# Design review: a nanobody against a glycine cleavage system repressor

The target was the glycine cleavage system transcriptional repressor from Alteromonadales.

Target sequence: MSDLFLVTATGEDKPGTLNRLADITHSHQGKWLSSRVVNLDGQVACIFKVQVPQKNTQALQQALLAVDDLHLSINGCKPAHLSQSESLSLVIDAEDRPGLINDITRLLVGHGVNVNKLECHRMSVPEAGGSVFTAELDLMVPDSENTAGIIAEIEGLQSQMVVNQVH

Starting nanobody, numbered sequentially rather than by an antibody scheme: DVQLVESGGGLVQPGGSLRLSCAASESLSRINFLAWYRQGPGEQRELVAVIASTGFTRYADSVKGRFTISRDNAKNMVYLLMSNLRPEDTAVYYCNRNLDGPWGQGTQVTVSS

All structures and binding changes here came from a model's predictions for each variant, and none was measured.

## T54H

T54H was predicted to be unfavorable for binding. In the binder's CDR2, Thr54 lay against target Val91, Asp93, Val162 and Asn164, hydrogen bonding to Asp93 through both backbone and side chain. Histidine kept the backbone bond but lost the side-chain bond and the packing with Asp93 and Val162. New contacts elsewhere, including a hydrogen bond from binder Ser53 to Asp93, did not compensate. The ring was probably too bulky to sit close to these strands.

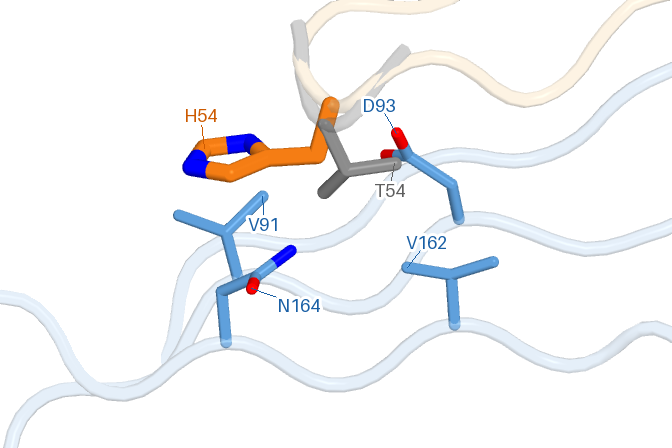
T54H, with the old side chain in gray, the new one in orange, and target Val91, Asp93, Val162 and Asn164 in blue. The close-ups each come from a single predicted structure, whose polar contacts are dashed; the text counts only contacts that most of the models share.

## R58Y

Against the target, R58Y made for a worse predicted binder. Arg58, in CDR2, had formed a salt bridge with target Glu95, hydrogen bonded to Gln160 and rested against Val132. The tyrosine variant could not be placed reliably, so its contacts were unknown. Losing the positive charge opposite Glu95 was a plausible cause.

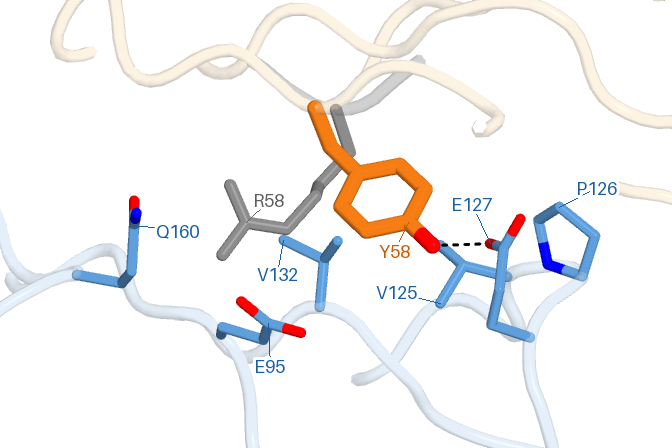
R58Y near target Glu95, Val125, Glu127, Val132 and Gln160.

## F33S

Our calculations indicated that F33S strongly disfavored complex formation. Phe33, in CDR1, covered a patch of target strand made of His121, Arg122, Met123, Val132 and Thr134. With serine, no dependable arrangement of the complex emerged. A small polar side chain presumably left bare the nonpolar surface that the ring had buried.

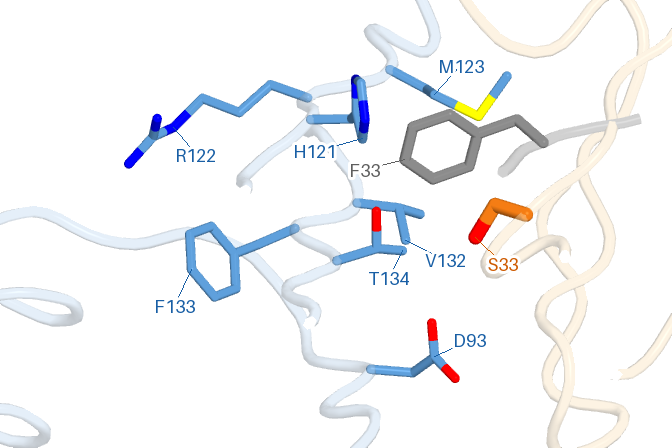
F33S with target His121, Arg122, Met123, Val132 and Thr134.

## L99E

L99E was computed to be favorable for binding, and this variant replaced the starting sequence as the best design so far. Neither leucine nor glutamate at this CDR3 position held a consistent contact with the target, so the contacts did not explain the gain. Glu99 was carried forward.

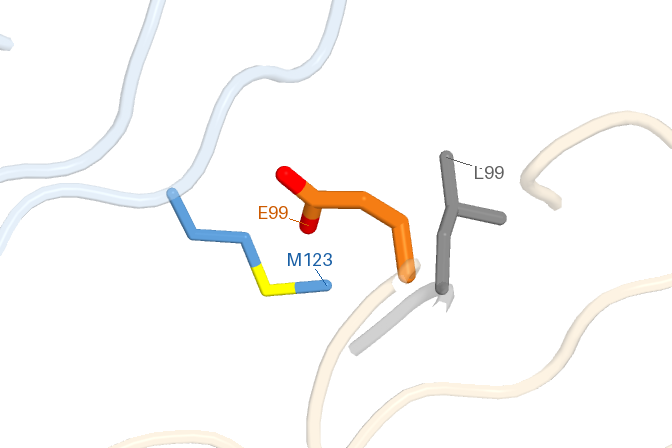
L99E shown with target Met123.

## A52R

A52R, made on the L99E design, gave a far worse binder in the predictions. The methyl group of Ala52, in CDR2, sat against target Asp93. Arginine can pair with aspartate, but the model found no convincing way to seat this variant. The likely difficulty was space, since a long side chain would struggle to fit where alanine already reached the target.

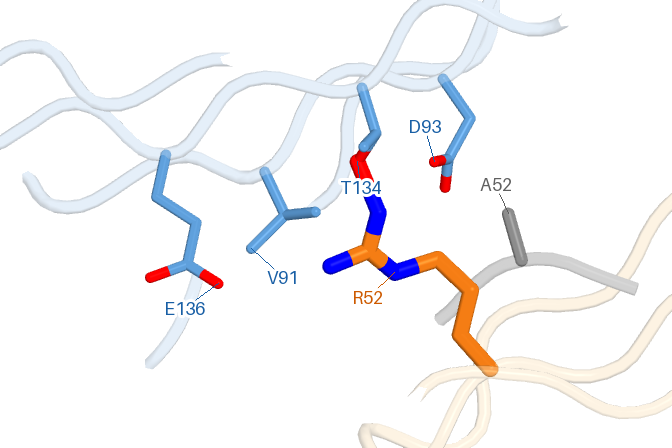
A52R among target Val91, Asp93, Thr134 and Glu136.

## F33D

The calculations indicated that F33D weighed heavily against complex formation. It removed the binder's aromatic ring from the patch around target Met123 and Val132, and the resulting binding geometry was uncertain. Although that patch included His121 and Arg122, they apparently offered a short carboxylate too little to offset the lost packing and the cost of shedding water.

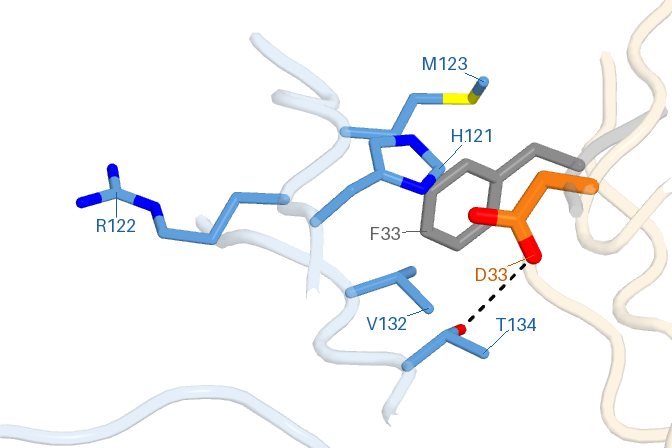
F33D beside target His121, Arg122, Met123, Val132 and Thr134.

## F33L

F33L was predicted to be highly unfavorable for binding. Leucine kept this CDR1 position hydrophobic, yet the variant had no trustworthy placement on the target. This suggested that nonpolar character alone was insufficient, and that the broad, flat face of phenylalanine was needed to span target His121, Met123, Val132 and Thr134.

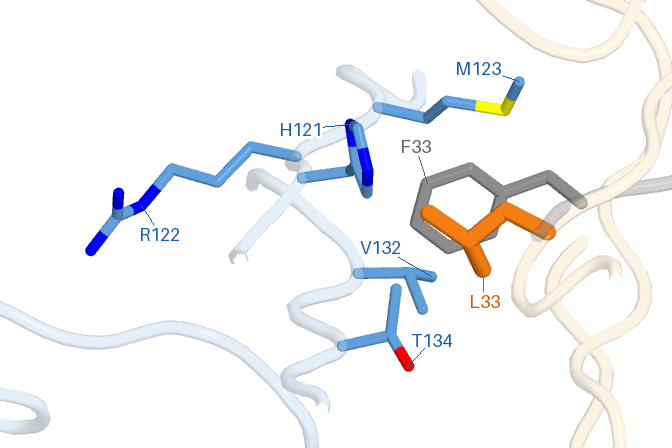
F33L and the target residues His121, Arg122, Met123, Val132 and Thr134.

## F56S

Against the target, F56S made for a much poorer modelled binder. In the best design so far, Phe56 of CDR2 stretched across target Asp93, Ala94, Glu95, Val132, Gln160 and Val162. The serine complex was too uncertain to interpret. A phenyl ring can cover both valines and the carbon portions of polar side chains, and serine was probably too small to do that job.

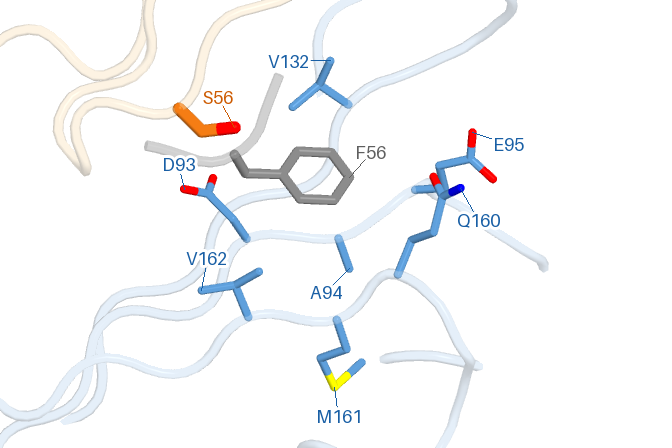
F56S with target Asp93, Ala94, Glu95, Val132, Gln160 and Val162.

## F33E

By our calculations, F33E greatly disfavored association with the target. The model gave no reliable structure to show what replaced the ring's contacts. Glutamate reaches farther than aspartate, but the extra length brought no rescue, which again suggested that the surface around target His121 and Met123 called for aromatic packing more than for an acidic partner.

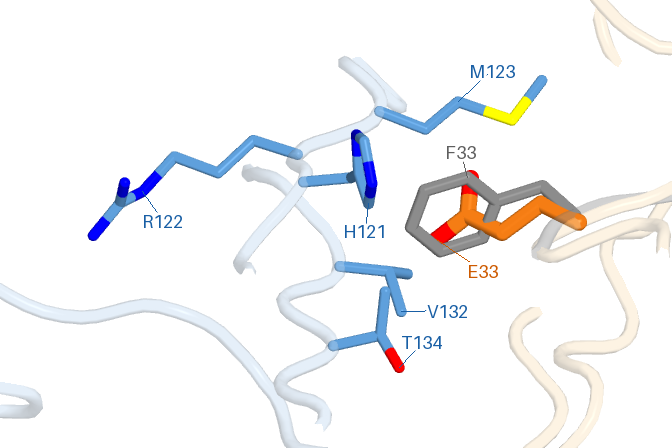
F33E, laid onto the earlier design's pose, with target His121, Arg122, Met123, Val132 and Thr134.

## V50F

V50F was computed to be very unfavorable for binding. Val50, in CDR2, made a modest hydrophobic contact with target Met123, and with phenylalanine the nanobody's position became unclear. The larger side chain may have crowded the area where binder Phe33 also met that methionine.

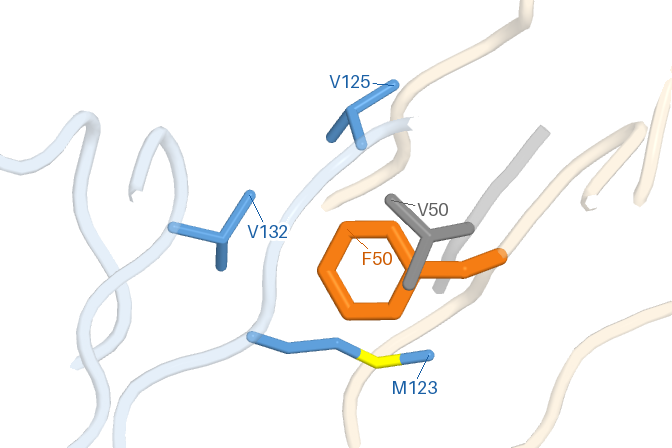
V50F next to target Met123, Val125 and Val132.

## R58K

R58K made for a better predicted binder. In the L99E design, binder Arg58 formed a salt bridge with target Glu95 and leaned on Glu95 and Val132. Lysine preserved the salt bridge and the Val132 contact while also reaching target Val125 and Gly130. Its slimmer end group seemed to let it settle along these strands without giving up the charge pair. The best design so far now carried L99E and R58K.

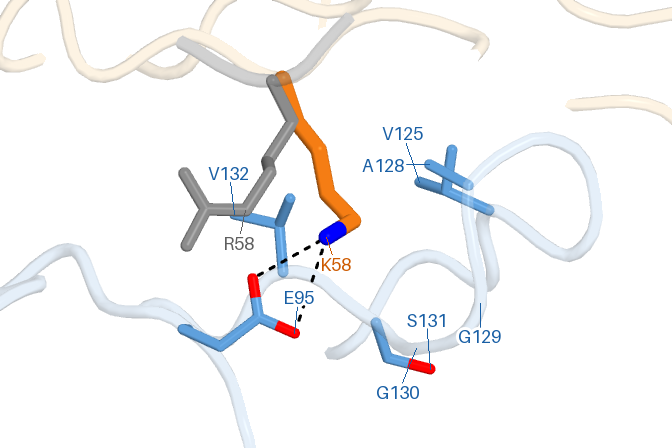
R58K among target Glu95, Val125, Gly129, Gly130 and Val132.

## V50F alongside Lys58

Our calculations indicated that V50F also strongly disfavored complex formation in this new background, where its contacts could be read. Binder Phe50 kept valine's contact with target Met123 and added Val132, while binder Leu47 and Lys58 gained contacts with target Glu127 and Ala128, respectively. However, binder Phe33 came away from target His121 and Arg122, and binder Ser53 lost its backbone hydrogen bond to Asp93. The ring appeared to make room for itself at the expense of more valuable interactions.

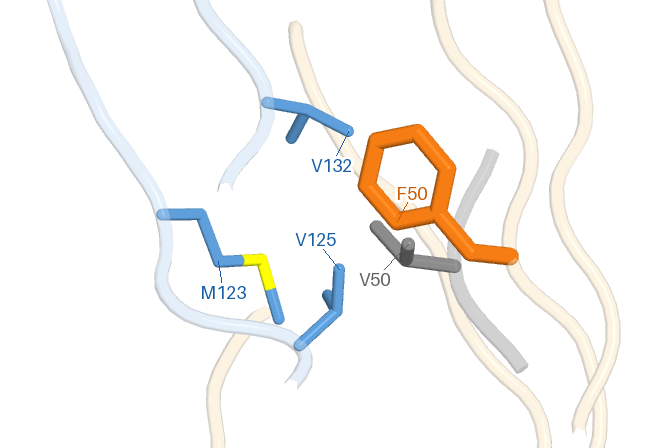
V50F shown with target Met123, Val125 and Val132.

## N98V

N98V was predicted to be sharply unfavorable for binding. Asn98, in CDR3, only grazed target Met123, whereas valine pressed against it. At the same time, binder Phe33 lost contact with target Arg122, and the backbone bond from binder Ser53 to target Asp93 disappeared. The resemblance to V50F suggested that extra packing near Met123 could shift the neighboring loops out of position.

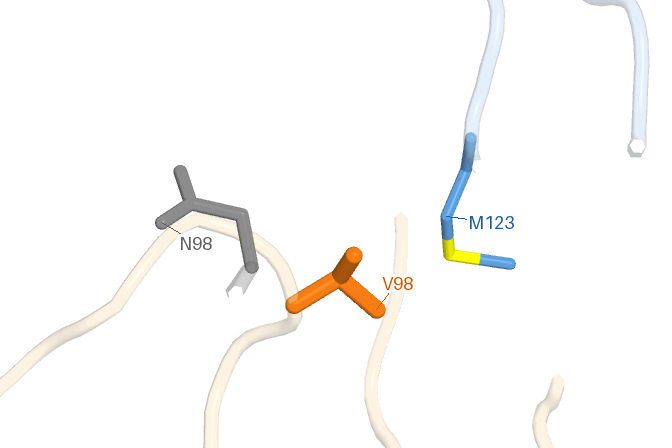
N98V beside target Met123.

## S53Y

Against the target, S53Y made for a worse computed binder. Ser53, in CDR2, hydrogen bonded to target Asp93 through its backbone. Tyrosine reached target Val91 and Val166, but that bond was lost. Accommodating the ring probably moved the main chain, at a cost that the new hydrophobic contacts did not repay.

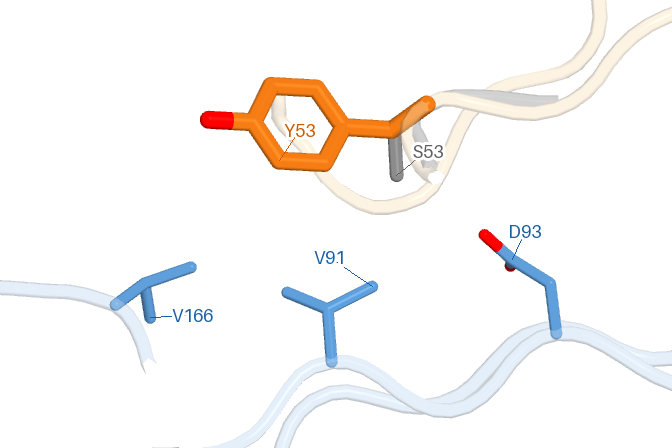
S53Y with target Val91, Asp93 and Val166.

## K58F

The calculations indicated that K58F disfavored complex formation. At this binder position, phenylalanine lay against target Glu95, Val125, Ala128 and Val132, but it could not reproduce lysine's salt bridge and no longer touched Gly130. Together with R58Y, this implied that a positive charge facing Glu95 was worth more than aromatic surface.

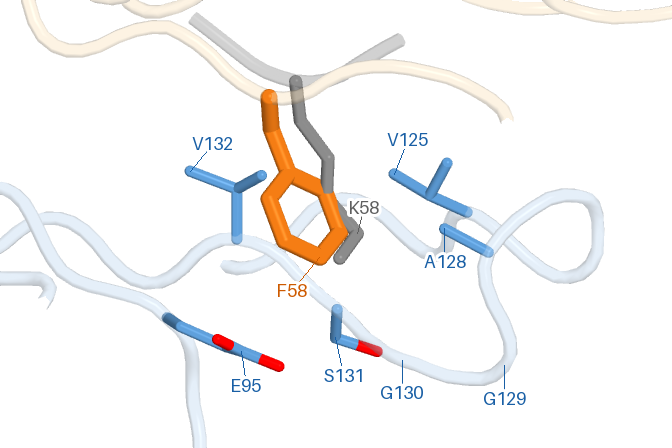
K58F among target Glu95, Val125, Ala128, Gly130 and Val132.

## S53N

S53N was predicted to be roughly neutral for binding. Asparagine kept the binder's backbone hydrogen bond to target Asp93 and added a contact with Val91. Set beside the tyrosine variant, it suggested that the backbone bond mattered here and that touching Val91 added little. The best design so far retained Ser53.

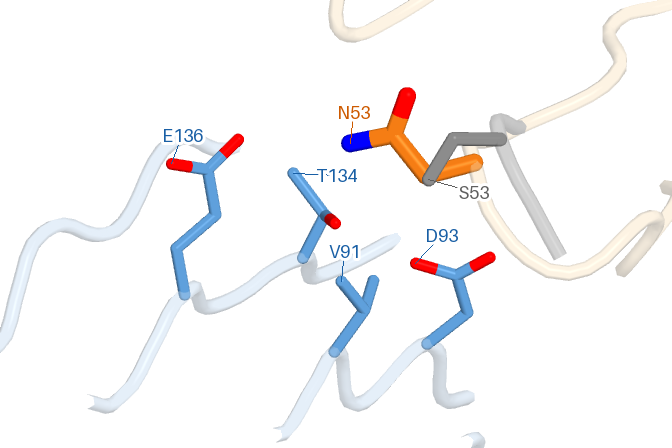
S53N near target Val91, Asp93, Thr134 and Glu136.

## F56Q

F56Q yielded a far weaker binder in the model. It took the binder's ring away from the surface between target Asp93, Glu95, Val132 and Val162, and no well-defined complex was obtained. Glutamine is longer than serine but is flexible and polar, so both variants pointed toward a need for a large hydrophobic face at position 56.

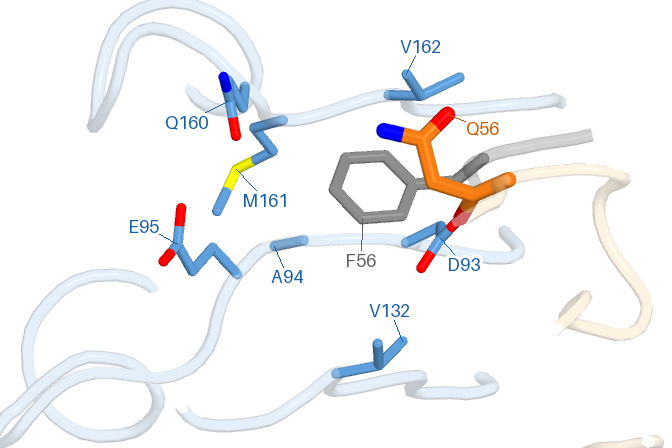
F56Q beside target Asp93, Ala94, Glu95, Val132, Gln160 and Val162.

## T54A

Our calculations indicated that T54A favored complex formation with the target, and the edit was kept. Alanine gave up threonine's side-chain hydrogen bond but still nestled against target Val91, Asp93, Val162 and Asn164, and its backbone now bonded to Asn164 as well as Asp93. The backbones of binder Gly55 and Phe56 also gained hydrogen bonds to Asp93. Farther away, binder Lys58 bonded to the backbone of target Gly129, while binder Val50 lost touch with Met123. In contrast to histidine, the smaller side chain seemed to let the CDR2 turn close around the aspartate.

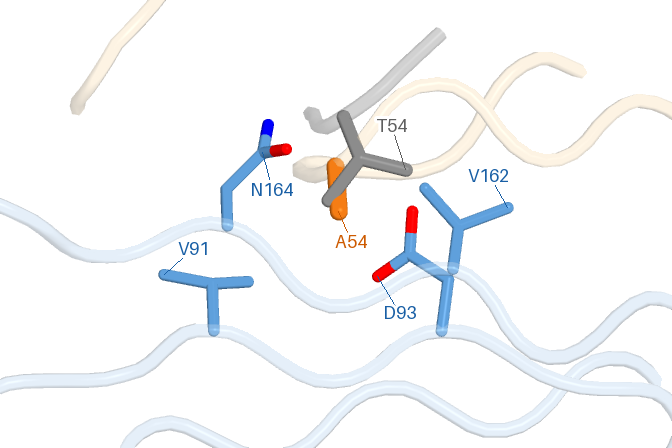
T54A with target Val91, Asp93, Val162 and Asn164.

## T54A, R58K and L99E together

The best design overall combined T54A, R58K and L99E. It was predicted to bind far better than the starting nanobody, and its interface was modelled with confidence.

Final sequence: DVQLVESGGGLVQPGGSLRLSCAASESLSRINFLAWYRQGPGEQRELVAVIASAGFTKYADSVKGRFTISRDNAKNMVYLLMSNLRPEDTAVYYCNRNEDGPWGQGTQVTVSS

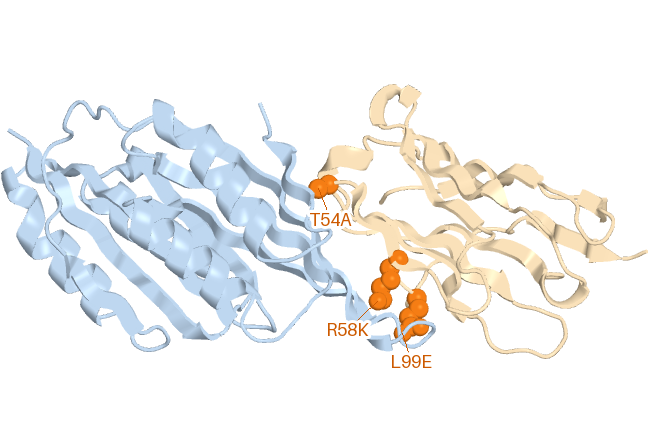
The whole final complex, with the target in pale blue, the binder in pale orange and the side chains changed by T54A, R58K and L99E as orange spheres.

## What this target wants from a binder

The predictions favored two aromatic anchors on the target's strands: binder Phe33 over His121, Arg122, Met123, Val132 and Thr134, and binder Phe56 over Asp93 to Glu95, Val132 and Gln160. Every replacement tried at either position carried a large predicted penalty, including leucine at 33. Other aromatic residues were not tested there.

Around target Asp93, they favored a compact CDR2 turn that hydrogen bonded through its backbone, with alanine at binder positions 52 and 54 and serine or asparagine at 53. Opposite target Glu95, they favored a positive charge at binder position 58, with lysine ahead of arginine. Framework residues Leu47, Ala60 and Asp61 held the target's loop at Glu127 but were never edited, so their contribution remained untested. Glutamate was preferred to leucine at binder position 99, without an evident structural reason.

The predictions argued against bulky side chains at binder positions 52 to 54, aromatic residues in place of the charge at 58, and added hydrophobic packing near target Met123 from positions 50 or 98. Several of those edits made new contacts and still lowered predicted binding. The better modelled designs kept both phenylalanines seated, the salt bridge to Glu95 intact and the CDR2 backbone close to Asp93.